# Tuning a nanobody against a Salinisphaera NUDIX hydrolase

The target was a NUDIX hydrolase from Salinisphaera, possibly a single domain of the full protein. Its binding site spanned helices, strands and loops, with a mix of acidic, basic and nonpolar residues.

Target sequence: MQPRFDAAFAIVLDRASRVLLCHRTDRDAWNLPGGGRAPGESPRKTLLREVAEETGLRVALARHVGRYRVPSQGVVVETWQCTVVGGNLRCSDEADRVGWFFHTALPATTLPRHVERVADALAGDPRVLRRTQ

Starting nanobody: QVQLVESGGGLVQAGDSLRLSCAASGLTSSIETLGWFRQAPGREREFVASITWSGDTSYGTDSVKGRFAISRDNAKNTMYLQMNSLKPEDTAVYYCAASTSRRHPFDYSYWGQGTQVTVSS

Here is the predicted structure of the unmutated complex.
């Protein structure tokens, strides 16, 4: 039985350990690729669909980073580390810029909760985190 | 592009029920999620409940979940919050909010003006 979740976001790393981020079309902010669960979707299905739709990349799940409770939004967010297995990077309707960033040099307008998720993924703890944001 | 108007607030006694309504207009087909928030004087705004386009619901606390129920009528573009067993602690201005972002469905960009709920002991 899969625990309930409302959204999933991917920490997509390249070989240089740079993180894939998307710039939102609706505001000056950078975020991880991902989004809300569609009915019946697992975290895997949500992530594969959202990453492909937003960035053109196909990914494989590498590691479950954590489950994040966000009380101010009333949601549970899944975060997974992923690797690229295909596709070609491109912009989309909801992402007008996409790019690879070292975690030490993320854009200043990166959503604070997503900055924390990146840090969690790169901290090296093999356990699945349970965190409140 | 989306306008939200709350109604149904008022002064009630502890133990009473109220039903809040949130009427949406404008580009309502773009709404992914509707939510209720509340703010008491001197406190930060608090998440109460949400409902997605597909009907998934979420509640802020166990106390709220046991007493409050969110629903929506897509034909009328109206969301409801049924509040039962009201307590003085529920006294707040209640706000309706909407997200139109498919990727960030819980990132609310549109807000109503609020409706006051006052629960006397």
């Amino acid at each position: 039985m899969q625990p309930r979740f409302d959204a999933a976001f991917a920490i997509v790393l390249d070989r240089a350990s740079r993180v894939l981020l998307c710039h939102r079309t609706d505001r000056d902010a950078w975020n991880l690729p991902g989004g809300g669960r569609a009915p019946g979707e697992s975290p895997r299905k949500t992530l594969l669909r959202e990453v492909a739709e937003e960035t053109g990349l196909r990914v494989a799940l590498a590691r479950h980073v954590g489950r994040y409770r966000v009380p101010s939004q009333g949601v549970v967010v899944e975060t997974w580390q992923c690797t690229v297995v295909g596709g070609n990077l491109r912009c989309s309707d909801e992402a007008d810029r996409v790019g690879w960033f070292f975690h030490t040099a993320l854009p200043a307008t990166t959503l604070p909760r997503h900055v924390e998720r990146v840090a969690d993924a790169l901290a090296g703890d093999p356990r699945v985190l349970r965190r409140t944001q | 592009q989306v306008q939200l108007v709350e109604s149904g607030g008022g002064l009630v006694q502890a133990g009473d029920s109220l039903r809040l309504s949130c009427a949406a207009s404008g580009l309502t087909s773009s709404i992914e999620t509707l939510g209720w928030f509340r703010q008491a004087p001197g406190r930060e705004r608090e998440f109460v409940a949400s409902i997605t386009w597909s009907g998934d619901t979420s509640y802020g606390t166990d106390s709220v979940k046991g007493r409050f129920a969110i629903s929506r009528d897509n034909a009328k573009n109206t969301m409801y919050l049924q509040m039962n067993s009201l307590k003085p602690e529920d006294t707040a201005v209640y706000y309706c909010a909407a997200s139109t972002s498919r990727r960030h469905p819980f990132d609310y960009s549109y807000w109503g003006q609020g409706t006051q709920v006052t629960v006397s002991s």

All structures and outcomes here were computed, and none was tested at the bench. Residues are numbered sequentially along each chain, not by an antibody scheme.

The starting nanobody bound mainly through its third variable loop, CDR3, helped by CDR2 and by framework residue F47, which rested against target S72, Q73 and G74. Each candidate was made from the template, meaning the best design so far, and its mutations were carried forward only if it improved on that template.

## 1. Position 106

Mutating F to T at position 106 was predicted to weaken binding greatly. In the template, this CDR3 phenylalanine lay against target D6, Q73 and V75, and its backbone hydrogen-bonded to Q73. With threonine, the nanobody could not be placed reliably, perhaps because so small a side chain could not cover the same surface.

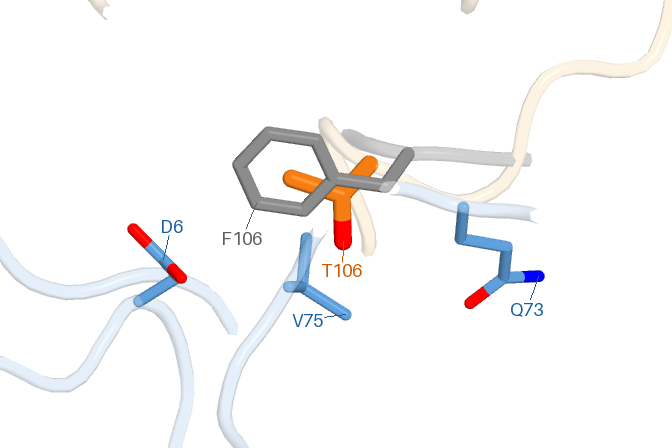
F to T at nanobody position 106, with the old side chain in gray, the new one in orange and target D6, Q73 and V75 in blue. These views use one predicted model apiece and draw its polar contacts as dashes; some don't hold up in repeat predictions, and the text doesn't count them.

## 2. Positions 56 and 102

Together, D to G at position 56 and R to F at position 102 were predicted to weaken binding sharply. Nanobody D56, in CDR2, had formed a salt bridge with target R37, while R102, in CDR3, sat near the like-charged target R49. The pair thus removed an attraction along with a possible repulsion. No dependable complex emerged, and neither mutation could be singled out.

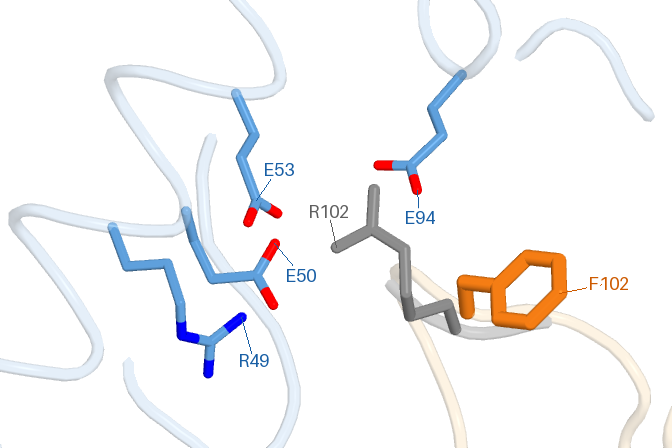
R to F at position 102, with target R49, E50, E53 and E94.

## 3. Position 107

Changing D to H at position 107 gave much weaker predicted binding. This CDR3 aspartate had formed salt bridges with target R24 and R27. Histidine offers those arginines no negative charge, which may explain why the candidate found no settled placement.

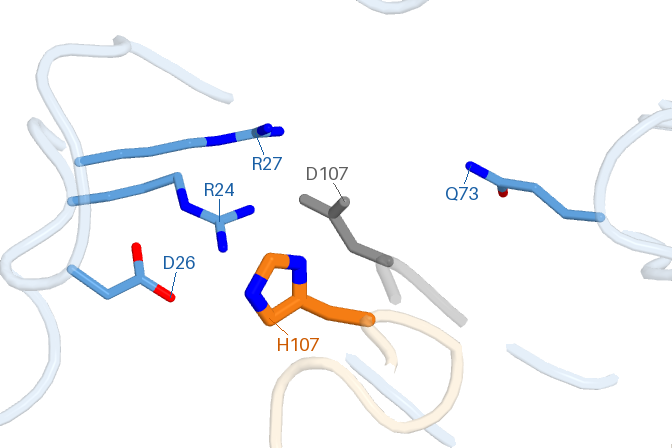
D to H at position 107, with target R24, D26, R27 and Q73.

## 4. Positions 58 and 102

The candidate with S to Y at position 58 and R to N at position 102 was predicted to bind far more weakly. Nanobody S58, in CDR2, had hydrogen-bonded to the backbone of target G74. Asparagine removed the positive charge near target R49, but any benefit was hidden in a complex too uncertain to interpret.

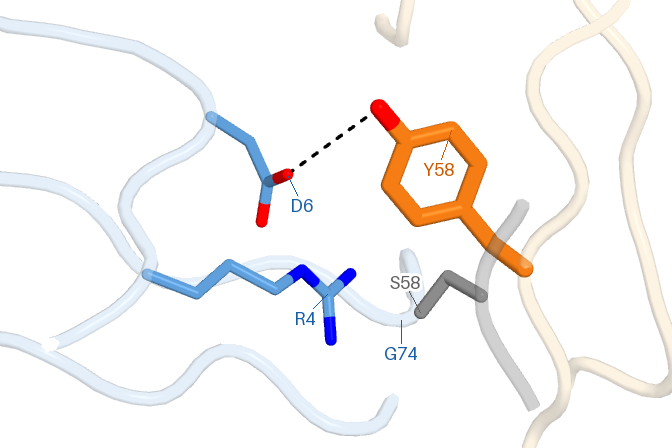
S to Y at position 58, with target R4, D6 and G74.

## 5. Positions 101 and 107

Combining S to T at position 101 with D to E at position 107 left predicted binding essentially unchanged. Neither residue at CDR3 position 101 touched the target consistently. Nanobody E107 kept the salt bridge to target R24 but not to R27, and nanobody S58 gained a hydrogen bond to target R4. Keeping the negative charge probably made the longer side chain tolerable. The starting design remained the template.

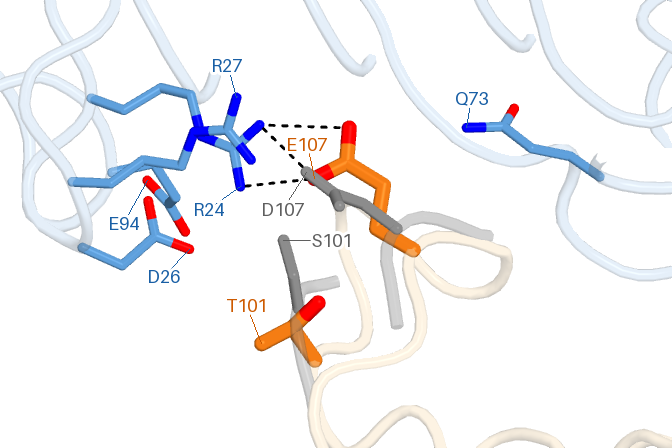
D to E at position 107 and S to T at position 101, with target R24, R27 and E94.

## 6. Position 107

Mutating D to G at position 107 was predicted to weaken binding severely. Glycine left no side chain to pair with target R24 and R27, and no reliable arrangement was found. It may also have made the loop more flexible.

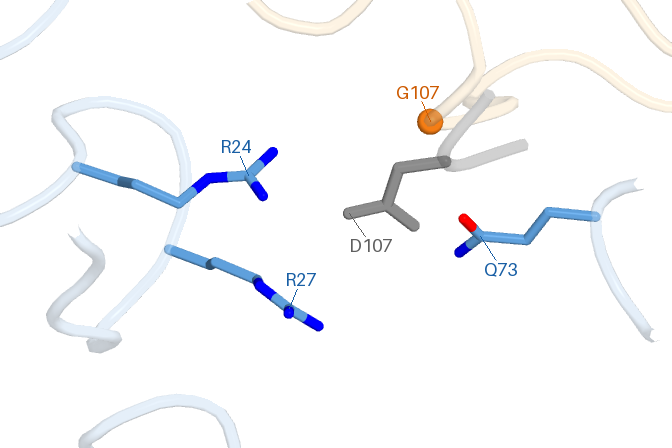
D to G at position 107, with target R24, R27 and Q73.

## 7. Position 58

On its own, S to Y at position 58 was predicted to weaken binding. Serine's short side chain had reached the backbone of target G74. Tyrosine carries its hydroxyl beyond a bulky ring and probably could not do the same, although the modelled complex was too uncertain to confirm this.

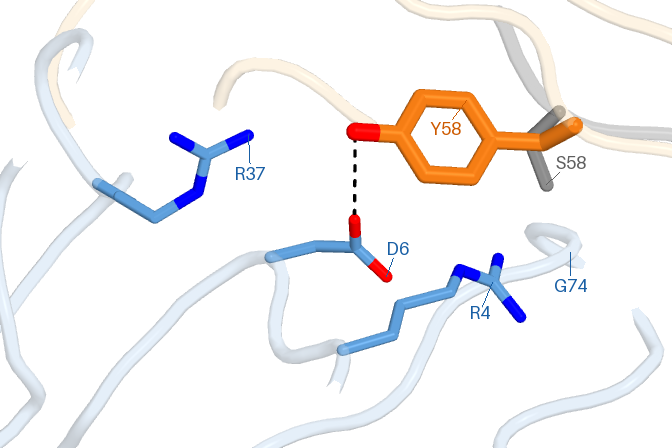
S to Y at position 58, with target R4, D6, R37 and G74.

## 8. Positions 58 and 107

Pairing S to Y at position 58 with D to Q at position 107 produced a large drop in predicted binding. The nanobody gave up the serine that met target G74 and the charge facing target R24 and R27, and it had no clear placement. The drop exceeded that for tyrosine alone, suggesting that glutamine added its own cost.

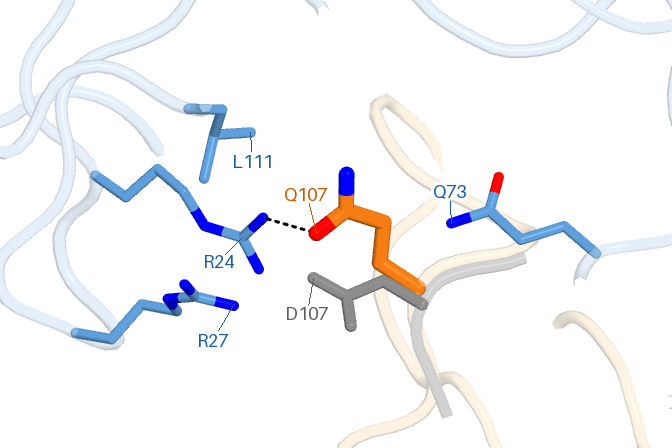
D to Q at position 107, with target R24, R27, Q73 and L111.

## 9. Positions 56 and 107

The mutations D to N at position 56 and D to Q at position 107 were predicted to weaken binding greatly. The aspartates had paired with target arginines, the first with R37 and the second with R24 and R27. Neutral amides can hydrogen-bond but cannot form salt bridges, a plausible reason why no convincing complex appeared.

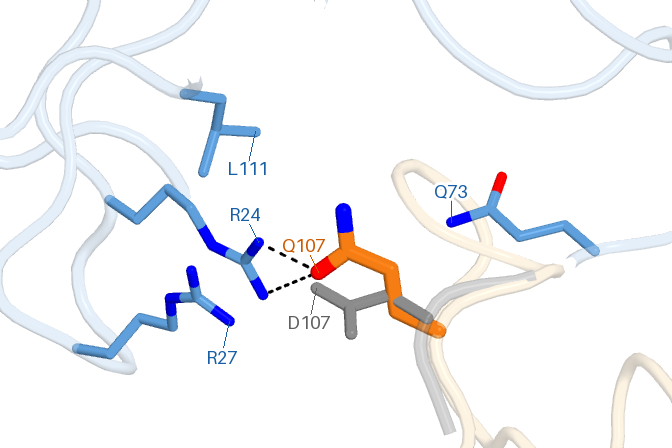
D to Q at position 107, beside target R24, R27, Q73 and L111.

## 10. Position 107

With D to R at position 107, predicted binding fell steeply. The mutation reversed the charge that had faced target R24 and R27. Repulsion may have compounded the loss of the salt bridges, but there was no trustworthy structure to inspect.

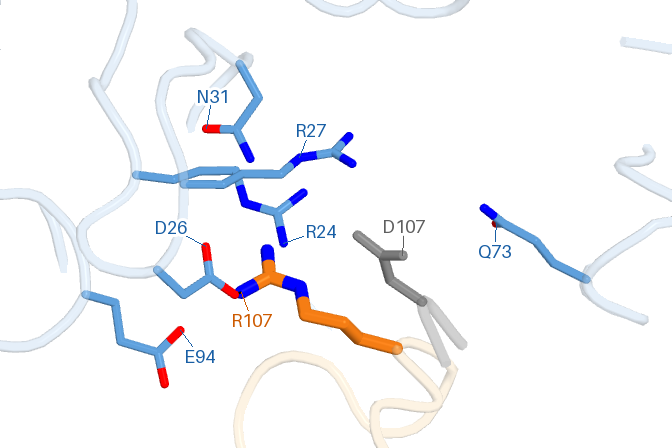
D to R at position 107, with target R24, D26, R27 and N31.

## 11. Position 103

Mutating R to H at position 103 was predicted to strengthen binding greatly. This CDR3 arginine had formed a salt bridge with target E54 and hydrogen bonds to target N31 and the G34 backbone. Histidine gave up the salt bridge and the N31 bond but kept the G34 bond and the packing against target E54 and E94. It also nestled against target E50 and hydrogen-bonded to it, while its backbone bonded to E94.

Nearby, nanobody S101 and the R102 backbone gained hydrogen bonds to target E94. Nanobody S54 came against target P39, while nanobody P105 eased away from target G36. The compact ring may have let the loop seat better among the glutamates, outweighing the lost salt bridge. This candidate became the template.

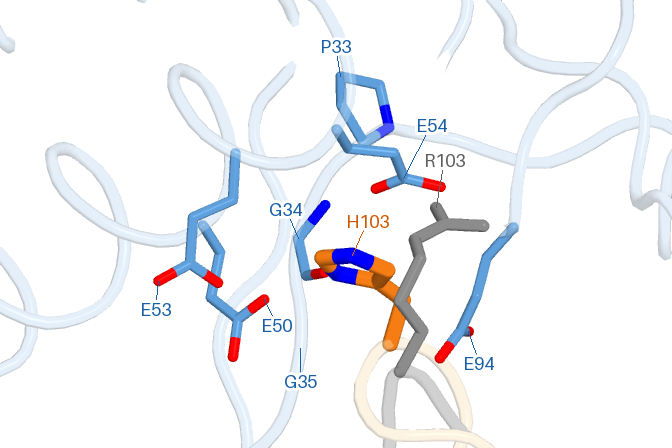
R to H at position 103, with target G34, E50, E54 and E94.

## 12. Position 107

Changing D to S at position 107 was predicted to weaken binding sharply. In the new template, nanobody D107 formed a salt bridge with target R24 and a hydrogen bond with target Q73. Serine managed only a hydrogen bond to R24. Although nanobody P105 regained its packing against target G36, a neutral contact apparently could not replace the charge pair.

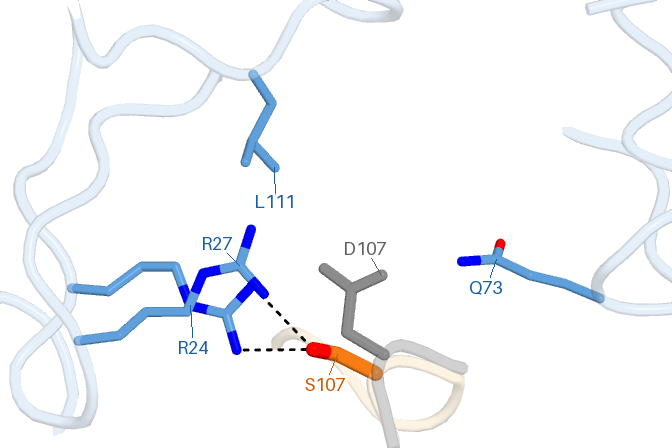
D to S at position 107, with target R24, R27, Q73 and L111.

## 13. Positions 58 and 105

The candidate with S to T at position 58 and P to R at position 105 was predicted to bind much more weakly. Nanobody T58 hydrogen-bonded to target R4 instead of G74. In CDR3, proline had only grazed target G36, whereas arginine pressed against it and bonded to the backbone of target R37.

Elsewhere, nanobody F47 lost contact with target S72, nanobody S54 left target P39, and nanobody H103 lost its bond to target G34. These losses may have outweighed the local gains, though the two mutations' effects could not be separated.

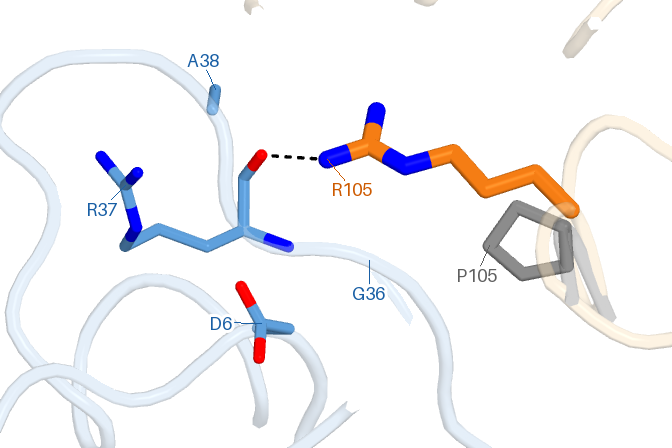
P to R at position 105, with target D6, G36, R37 and A38.

## 14. Positions 104 and 109

Together, H to Q at position 104 and S to T at position 109 were predicted to strengthen binding by a wide margin. Both lay in CDR3. Glutamine kept histidine's packing against target R24 and N31, reached target F9 as well, and hydrogen-bonded to the backbone of target L32 instead of to N31. Position 109 stayed peripheral, brushing target D26 before and R24 after.

Nanobody H103 added packing against target E53 and a hydrogen bond to E54, nanobody P105 met target G35, and nanobody D107 lost its bond to target Q73. Glutamine's flexible amide may have suited this spot better than a rigid ring, but neither mutation was tried alone. Both joined H103 in the template.

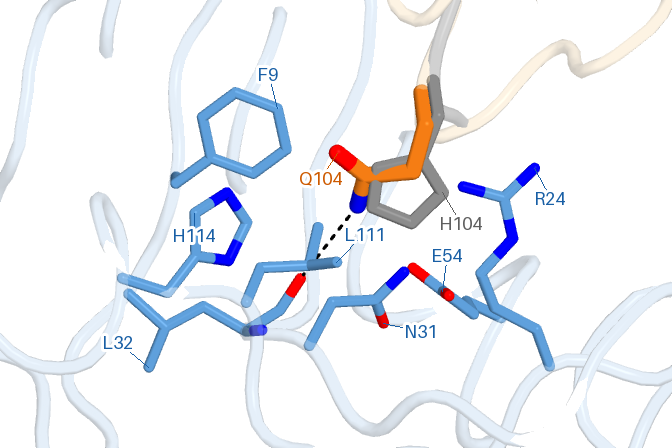
H to Q at position 104, with target F9, R24, N31 and L32.

## 15. Positions 101 and 102

Combining S to P at position 101 with R to T at position 102 was predicted to weaken binding severely. In this template, nanobody S101 and the R102 backbone hydrogen-bonded to target E94, and the arginine formed salt bridges with target E53, D93 and E94. Proline instead lay against target A38, and threonine scarcely reached target E50.

The nanobody shifted, breaking the links from its D56, S58 and H103 to target R37, G74 and G34, respectively. The original pair probably helped anchor CDR3 to the acidic patch.

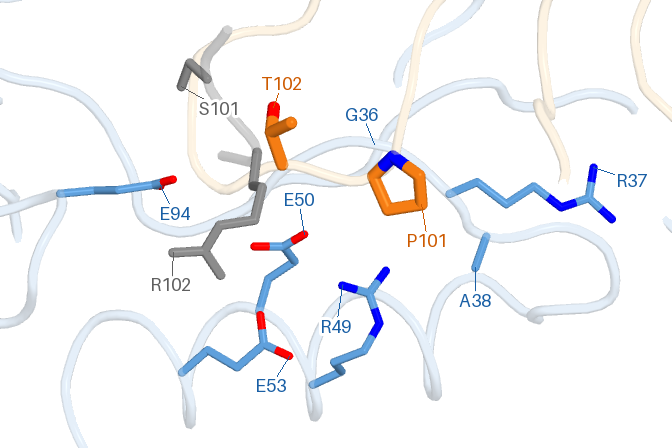
R to T at position 102 and S to P at position 101, with target A38, E50, E53 and E94.

## 16. Position 106

Mutating F to M at position 106 made predicted binding far weaker. Phenylalanine still rested on target D6, Q73 and V75 in the template, whereas methionine yielded no well-defined complex. Nonpolar character alone seemed insufficient without the flat ring.

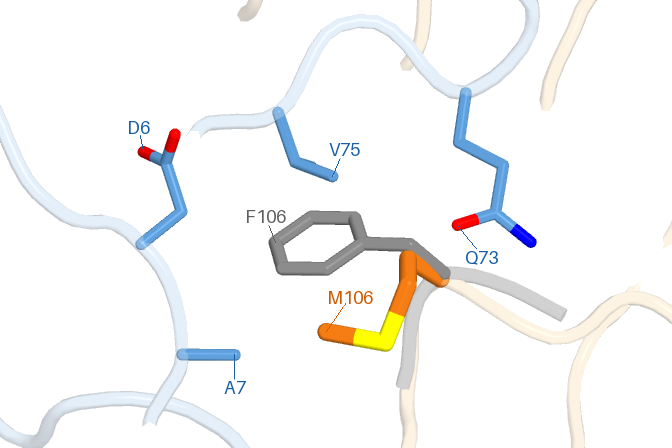
F to M at position 106, with target D6, A7, Q73 and V75.

## 17. Position 106

The mutation F to W at position 106 was predicted to weaken binding greatly. Tryptophan offered target D6, Q73 and V75 a larger aromatic surface, yet the nanobody's placement became uncertain. Taken with threonine and methionine, this suggested a preference for phenylalanine's particular size and shape.

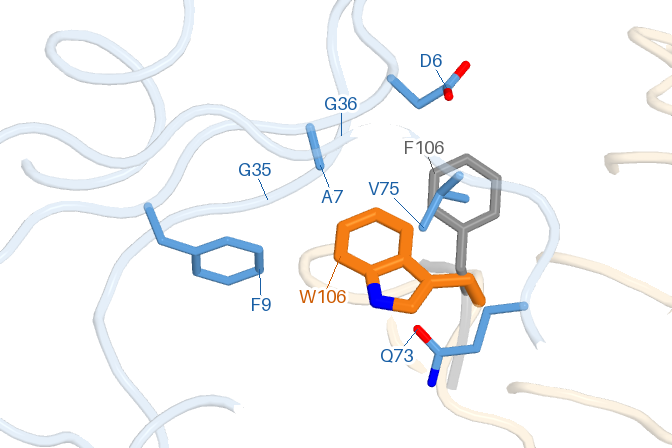
F to W at position 106, with target D6, F9, Q73 and V75.

## 18. Positions 54 and 108

With S to G at position 54 and Y to Q at position 108, predicted binding weakened sharply. Nanobody S54, in CDR2, had touched target P39, while Y108, in CDR3, had no lasting target contact. No reliable complex resulted, and these modest contacts did not explain so large a loss. Neither mutation was kept.

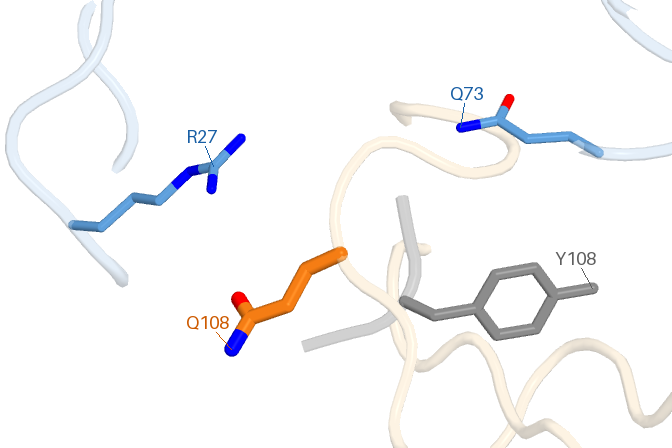
Y to Q at position 108, with target R27 and Q73.

## The final design and what the target favors

Candidate 14 was the best overall, with far stronger predicted binding than the start. It carried R to H at position 103, H to Q at position 104 and S to T at position 109, and its interface was modelled with confidence.

Final nanobody: QVQLVESGGGLVQAGDSLRLSCAASGLTSSIETLGWFRQAPGREREFVASITWSGDTSYGTDSVKGRFAISRDNAKNTMYLQMNSLKPEDTAVYYCAASTSRHQPFDYTYWGQGTQVTVSS

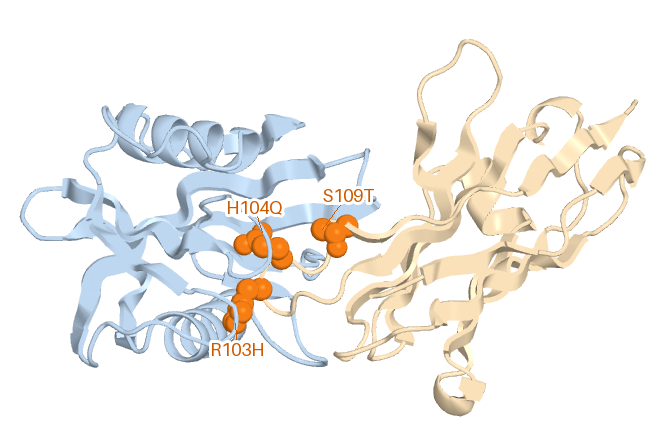
The whole final complex, with the target in pale blue, the nanobody in pale orange and the side chains that differ from the start as orange spheres.

The predictions favored a CDR3 matched to the target's oppositely charged patches. On the acidic side, they favored histidine at position 103 among target E50, E53, E54 and E94, supported by a hydrogen-bonding serine at 101 and a positive arginine at 102. Facing target R24 and R27, position 107 needed a negative charge: aspartate, or glutamate in the one pairing tried. They also favored phenylalanine at 106 against target D6, Q73 and V75, and glutamine at 104, tested only alongside threonine at 109.

Around this core, the favored nanobody kept an aromatic F47, small polar S54 and S58, an acidic D56 opposite target R37, and P105. The predictions argued against neutral or positive residues at 107, tyrosine at 58, replacing S101 and R102 together, and even seemingly conservative substitutes for F106.